# Side-chain requirements of a minibinder against Piccolo

The starting design is a 63-residue, three-helix minibinder that lies across several strands and an adjoining loop of its target, the Piccolo presynaptic cytomatrix protein of *Callorhinchus milii*. All structures and binding effects described here, however plausible, are computed rather than measured.

Target sequence: MGEIKIAVKREMKTDGEQLVVEILQCRNITYKFKSPDHLPDLYVKLYVINVSSQKRVFKKKTRVCRHDREPSFNETFRFSLNPSGHSLQILLISNGGKFMRKTLIGEAYVWLDKVDLRKRAVNWHKLLVSSLDSQRALGTTTPLN

Starting design: NPANNGFSDEQEREDAEEQFEEMKKYYEEKGPSREYFEEIREMYKAEGAKYYVEAAEKVLALI

This is the structural model for those sequences.
């Protein structure tokens, strides 16, 4: 599947709390592209989700990293909110070209209540191809079937 | 979902709405090209991408 490196922290500003999310880099992307030599154009879509309501309260996208199977984005996103009771949904996406449909490579969830946000927390997160499996990895859902 | 290239239905719908805005911006910058967007609509139909078909039809309605 592969992994994505994410850093999170809470910053206290004079006008309130900020959640700081860094989308750093990917490694070991094992998605089966068109050929072994195919170099995809990849980007990340980031949602901040209120866990109680399940509403996506913020949305951001990284730049597209062209022709790179292990992109380094190194992008920082800042959100004015209290991180408590929120999660991140992180989607790694392959861009197929002008007006072509996109492909989901994998996704990860980060449960912010389980992270010590007092300082910069840097972790590799597994990218999964099923939203149920991603939620199970975070402990937010029970298995079905 | 294989029909959604791995995306959930909700995510596919949101991505299609973004695609509509991109096609509309392209149309506004480059001028009308009904045949071009008709070809795109047919590509989405062949892929079974119902929300993308709707997005392309909305652009075509502006032309």
């Amino acid at each position: 599947m592969g992994e994505i490196k994410i850093a999170v922290k809470r910053e206290m500003k004079t006008d309130g709390e900020q959640l700081v999310v860094e989308i750093l880099q990917c490694r070991n992307i094992t998605y089966k592209f068109k050929s072994p030599d195919h170099l995809p154009d990849l980007y990340v879509k980031l949602y901040v989700i209120n866990v109680s309501s399940q509403k996506r309260v913020f949305k951001k996208k990284t730049r597209v990293c062209r022709h790179d199977r292990e992109p380094s984005f190194n992008e920082t996103f800042r959100f004015s909110l209290n991180p408590s009771g929120h999660s991140l949904q992180i989607l790694l996406i392959s861009n197929g070209g002008k007006f072509m449909r996109k492909t989901l490579i994998g996704e990860a969830y980060v449960w912010l209540d389980k992270v010590d946000l007092r300082k910069r927390a840097v972790n590799w997160h597994k990218l999964l191809v099923s939203s149920l499996d991603s939620q199970r990895a975070l402990g937010t859902t029970t298995p079905l079937n | 979902n294989p029909a959604n290239n791995g995306f959930s239905d909700e995510q596919e719908r949101e991505d299609a709405e973004e695609q509509f805005e991109e096609m509309k911006k392209y149309y506004e910058e480059k001028g009308p090209s009904r045949e071009y967007f008709e070809e795109i609509r047919e590509m989405y139909k062949a892929e079974g991408a119902k929300y993308y078909v709707e997005a392309a039809e909305k652009v075509l309605a502006l032309i």

The binder's N-terminal loop runs along target residues Arg101 to Leu104. Its first helix turns acidic side chains toward the target's Lys45, Arg56, Lys59 and Lys61, while its first and second helices together surround Phe99 in the target loop. Mutations always refer to the binder, and each variant is made from, and compared with, the best design so far.

## 1. E18I and Q19N

Binder Glu18 forms salt bridges with target Lys45, Lys59 and Lys61, and binder Gln19 rests against target Phe99. The predicted effect of E18I with Q19N is unfavorable, and neither is kept. No reliable pose emerges. Removing a charge from the lysine cluster is a likely cost, although the mutations cannot be separated.

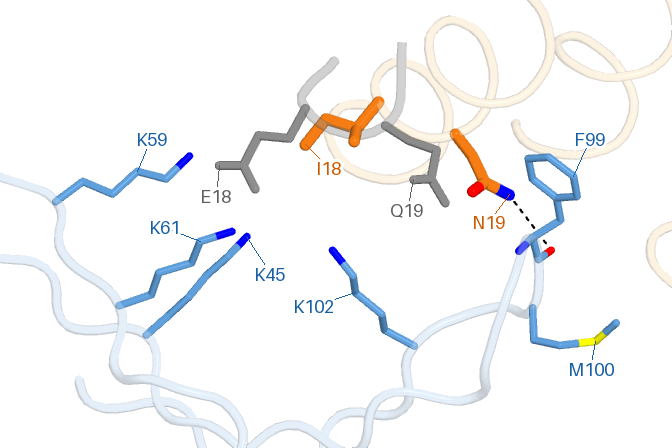
E18I and Q19N, with old side chains in gray, new ones in orange and target residues, including Lys45, Lys59, Lys61 and Phe99, in blue. In every panel, a dashed line is a polar contact in that particular model; the text goes by what most predictions agree on, which may be fewer bonds.

## 2. F7V

Phe7, in the binder's opening loop, lies against target Ile93, Lys102, Thr103 and Leu104. With F7V in place, the binder is predicted to bind worse, so phenylalanine stays. The variant's placement is uncertain, but valine is probably too small to cover this patch.

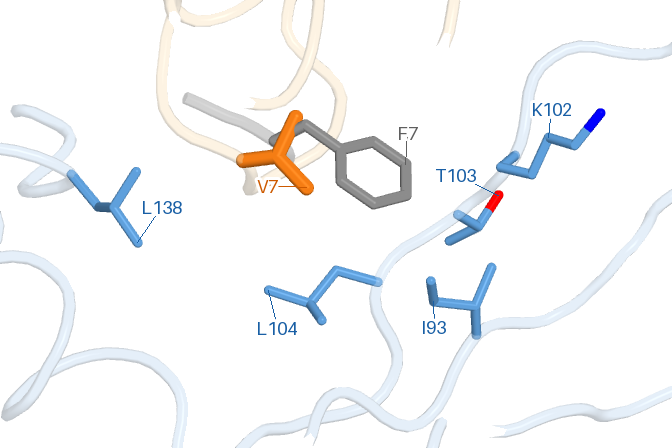
F7V beside target Ile93, Lys102, Thr103 and Leu104.

## 3. M23F

Met23, in the binder's first helix, touches target Phe99. Were the binder to take on M23F, the expected result would be essentially unchanged binding, and it is not adopted. The new ring also meets Phe99, apparently offering no advantage over flexible methionine.

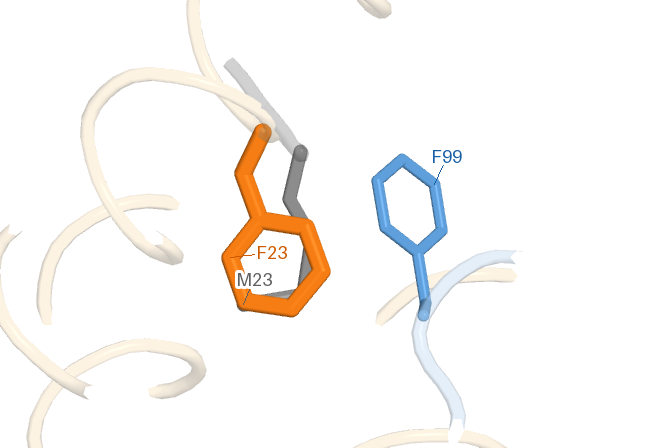
M23F beside target Phe99.

## 4. N4D and Q19F

Binder Asn4 grazes target Arg101, while binder Gln19 contacts target Phe99. Carrying N4D and Q19F, the binder is greatly impaired in predicted binding, and both are discarded. It cannot be placed with confidence. A bulky ring at position 19 might crowd the target loop, though N4D may also contribute.

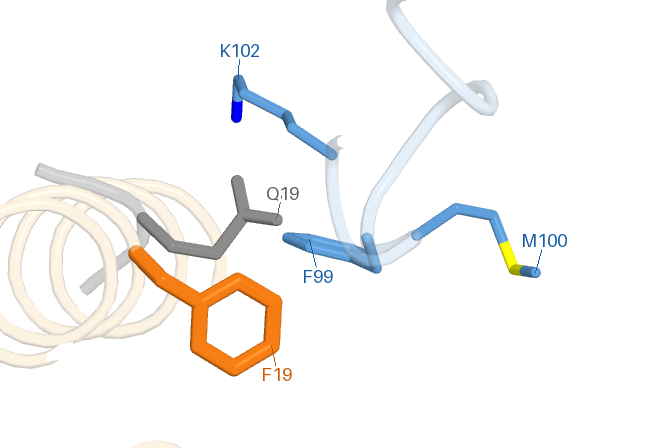
Q19F near target Phe99, Met100 and Lys102.

## 5. E12A and M23Y

In the binder's first helix, Glu12 forms a salt bridge with target Arg101 and Met23 meets target Phe99. Following E12A and M23Y, the modelled complex shows impaired binding, and the pair is dropped. Without a dependable pose, the lost charge and the added hydroxyl both remain possible causes.

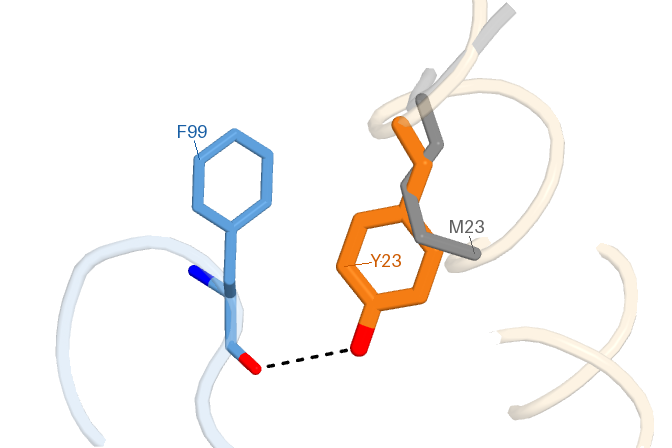
M23Y beside target Phe99.

## 6. E10Q

Glu10, in the binder's first helix, has no lasting target contact. E10Q has no appreciable predicted effect and is not retained. The glutamine brushes target Arg56, while binder Glu14 loses its packing against target Tyr47 and its salt bridge to target Lys59, suggesting some tolerance there.

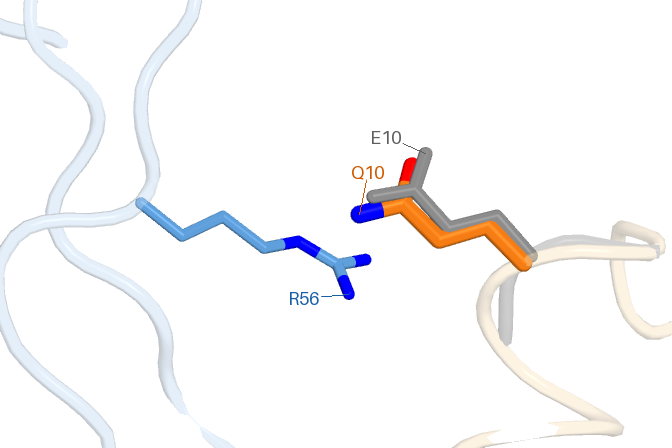
E10Q near target Arg56.

## 7. G6S and M23S

Gly6, in the binder's opening loop, lightly touches target Leu104, and binder Met23 contacts target Phe99. With G6S and M23S in place, the binder is expected to bind worse, so neither is kept. Its position is unresolved. Serine could restrict the loop at position 6, give up nonpolar contact at 23, or both.

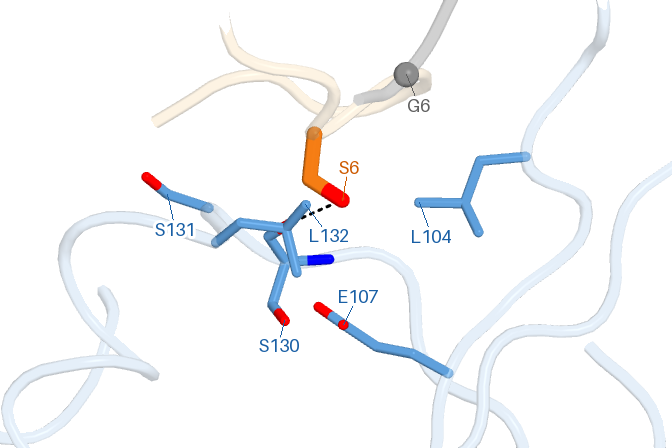
G6S near target Leu104, Glu107 and Ser130 to Leu132.

## 8. A3S and D9E

The backbone of binder Ala3 hydrogen-bonds to target Arg101, whereas Asp9, in the binder's first helix, makes no consistent contact. Taking on A3S and D9E brings a predicted improvement, and this variant becomes the best design so far.

Neither new residue steadily touches the target. Binder Tyr44 shifts its packing from target Arg101 to Phe99, and binder Glu47 loses its salt bridge to Arg101. Closer enclosure of Phe99 may help, but neither mutation can be credited alone.

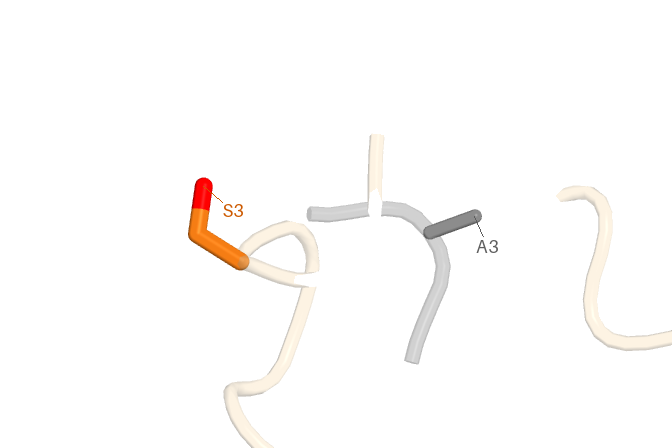
A3S with the two binders superimposed and no target residue close enough to draw.

## 9. M23F

Binder Met23 still rests against target Phe99. Carrying M23F, the updated binder is impaired in computed binding, so methionine remains. The ring keeps the Phe99 contact, but binder Gln19 loses a hydrogen bond to that residue's backbone. This need not be the cause, and the earlier neutral result suggests that the ring's fit depends on its surroundings.

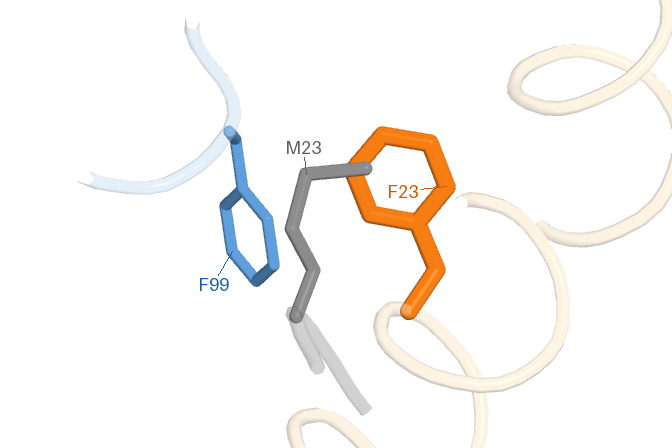
M23F and the neighboring target Phe99.

## 10. Q19H and A61S

Binder Gln19 touches target Phe99 and bonds to its backbone, while Ala61, in the binder's third helix, has no regular target partner. Following Q19H and A61S, the complex shows weaker predicted binding, and both are dropped.

Histidine contacts target Phe99, Met100 and Lys102 and bonds to the Met100 backbone, but binder Gln11 and Glu14 lose their polar links to target Arg56. Local gains may thus come at a cost farther along the helix.

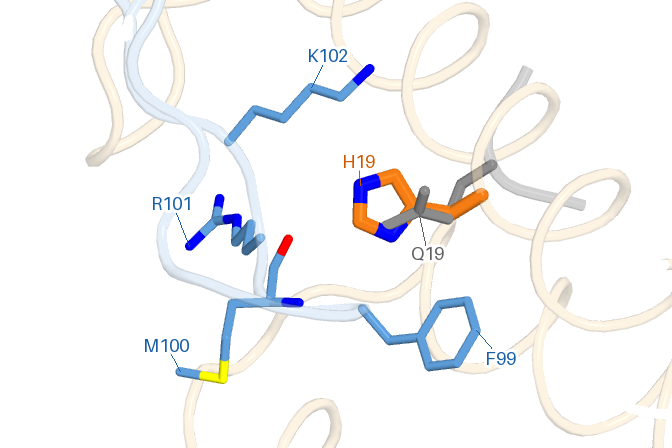
Q19H beside target Phe99, Met100, Arg101 and Lys102.

## 11. F7V and D15A

Binder Phe7 covers the patch around target Ile93 and Leu104, and binder Asp15 forms a salt bridge with target Lys45. F7V with D15A is computed to be unfavorable and is not kept. No trustworthy pose results. Since F7V alone is unfavorable in variant 2, this says little about position 15.

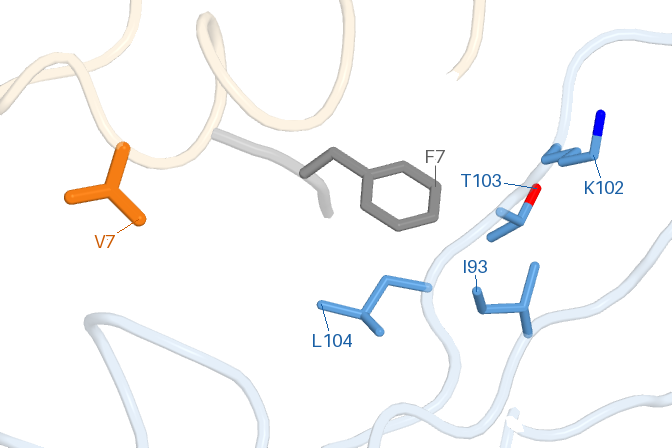
F7V in superimposed binders, with target Ile93, Lys102, Thr103 and Leu104.

## 12. Q11R

Gln11, in the binder's first helix, hydrogen-bonds to target Tyr47 and Arg56. With Q11R in place, the binder is predicted to bind far worse, and glutamine stays. The geometry is uncertain, but a longer, positive side chain probably fits poorly beside Arg56.

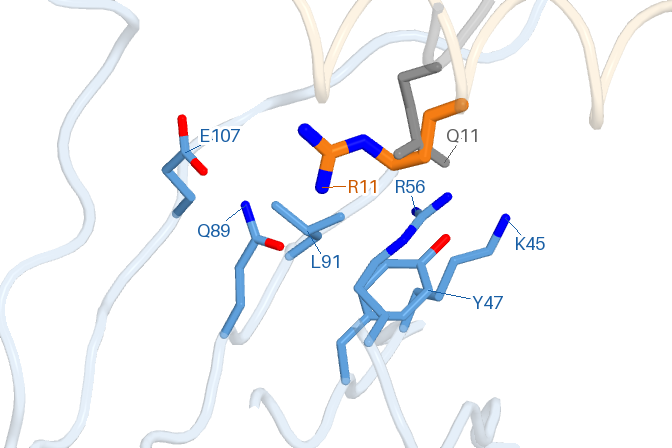
Q11R near target Lys45, Tyr47, Arg56 and Leu91.

## 13. M43R

Met43, in the binder's second helix, lies against target Met100. The expected result of M43R is improved binding, and it is carried forward. Arginine preserves the Met100 contact, presumably through its aliphatic stem, while binder Gln19 loses its bond to the target Phe99 backbone. These contacts do not explain the gain.

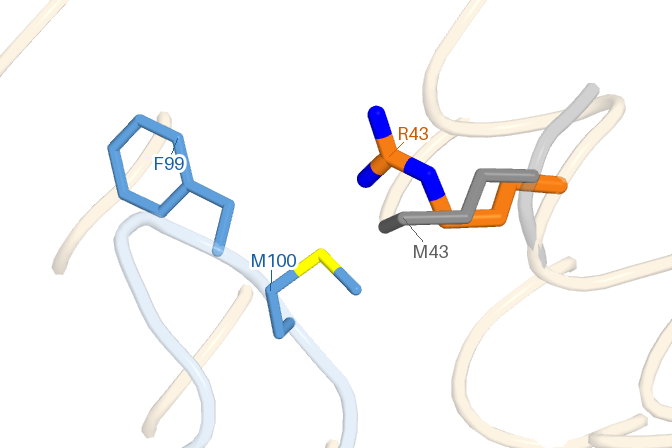
M43R beside target Phe99 and Met100.

## 14. Q11N

Binder Gln11 now bonds to target Tyr47 and Arg56 and nestles against target Tyr47 and Leu91. Carrying Q11N, the binder is severely impaired in predicted binding, and the mutation is rejected. Only the Arg56 bond survives. Asparagine offers the same amide one methylene shorter, so reach appears decisive.

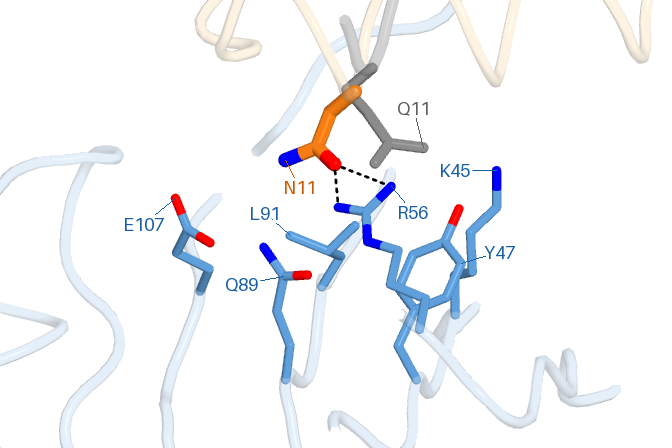
Q11N near target Tyr47, Arg56 and Leu91.

## 15. N5Y and Y44F

Binder Asn5 touches target Arg101 and bonds to the backbone of target Lys102 and Leu104. Binder Tyr44 contacts target Phe99 and bonds to its backbone. Following N5Y and Y44F, the modelled complex shows greatly impaired binding, and neither is kept.

Binder Tyr5 meets target Arg101 and Thr103, keeping the main-chain bond to Leu104 but losing the Lys102 bond. Binder Phe44, lacking a hydroxyl, leaves Phe99 for target Met100 and Arg101. Either lost hydrogen bond could underlie the decline.

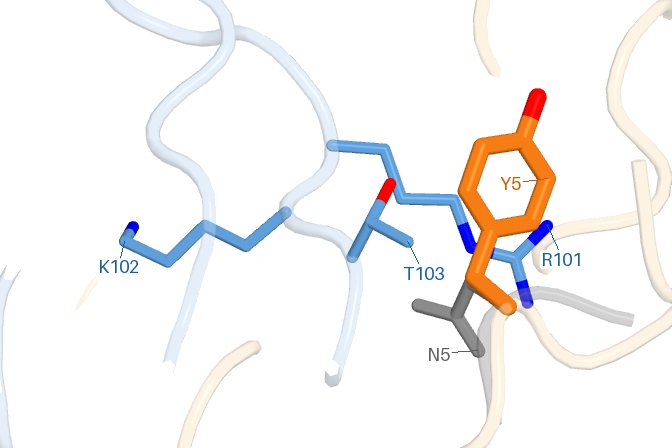
N5Y beside target Arg101, Lys102 and Thr103.

## 16. G31K

Gly31, between the binder's first and second helices, makes no sustained target contact. G31K has essentially no predicted effect and is not adopted. Lysine finds no partner either, which probably explains the indifference.

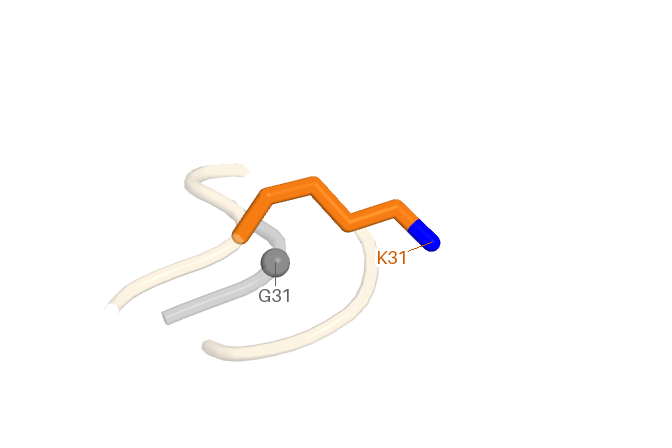
G31K, with no target residue close enough to draw.

## 17. D15N

Asp15, in the binder's first helix, pairs with the charge of target Lys45. With D15N in place, the binder is predicted to bind better, making this the best design so far. A hydrogen bond to Lys45 replaces the salt bridge. A neutral amide may be easier to bury, or may ease repulsion from binder Glu14 and Glu18.

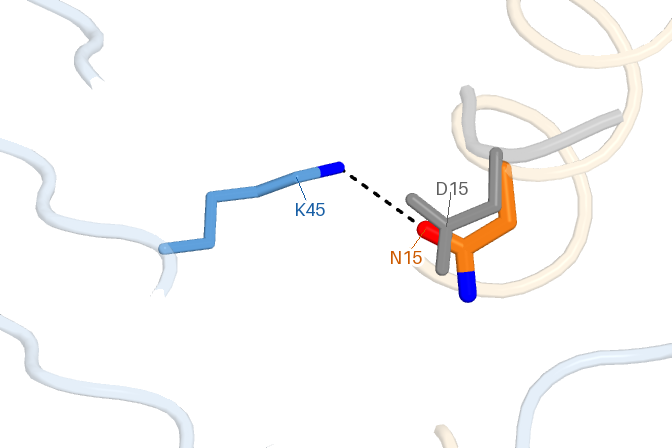
D15N beside target Lys45.

## 18. K58R and A61S

Lys58 and Ala61, in the binder's third helix, lack persistent target contacts. Were the binder to take on K58R and A61S, predicted binding would stay about the same, and neither is retained. The new residues likewise remain unengaged. Binder Glu47 loses a backbone hydrogen bond to target Arg101, apparently at little cost.

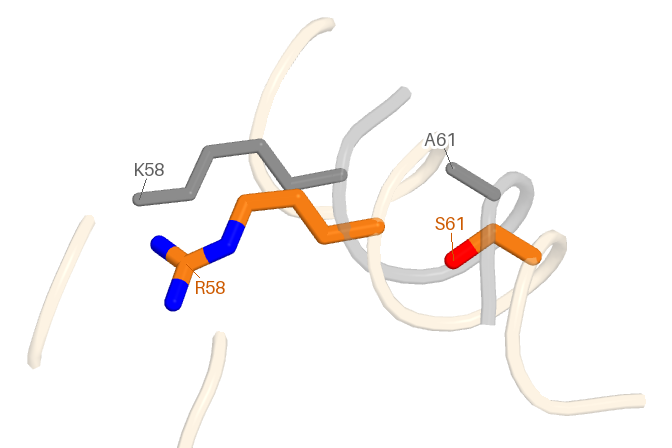
K58R and A61S, with no target residue close enough to draw.

## The final design and the target's preferences

The best design overall is variant 17, which carries A3S, D9E, D15N and M43R. Its predicted binding is far better than the starting design's, and its interface is modelled with confidence. In this final model, binder Arg43 also bonds to the target Phe99 backbone, and the backbone of binder Ser3 bonds to target Arg101.

Final design: NPSNNGFSEEQERENAEEQFEEMKKYYEEKGPSREYFEEIRERYKAEGAKYYVEAAEKVLALI

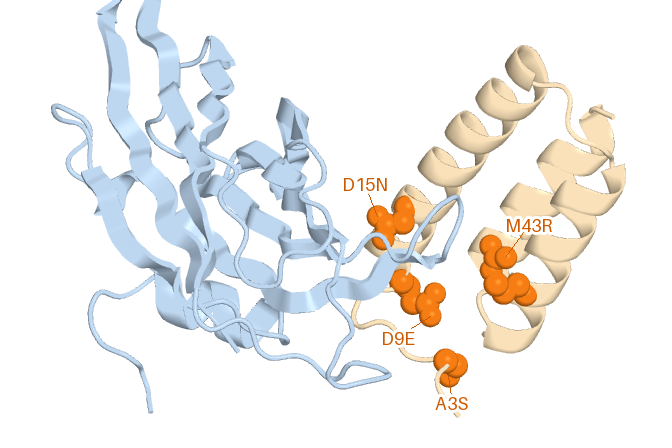
The final complex, with the target in pale blue, the binder in pale orange and side chains that differ from the start as orange spheres.

Along the target's strands, the predictions favor a large hydrophobic ring at binder position 7 and glutamine at 11, long enough to reach target Tyr47 and Leu91. The target's basic residues are met by glutamates at binder positions 12, 14 and 18, none tested alone, while neutral asparagine is preferred to aspartate at 15.

Around the target's Phe99 and Met100, the favored binder has Gln19, Met23 and Arg43, alongside the untested Tyr26, Tyr36 and Ile40. It also keeps Asn5 and Tyr44, whose side chains bond to the target backbone. The predictions argue against shrinking position 7 and against a shorter or positive residue at 11, and they show no benefit from a ring at 23. More tentatively, because the evidence comes from paired mutations, they discourage replacing binder Gln19, removing the charges at 12 and 18, or sacrificing the hydrogen bonds made by positions 5 and 44.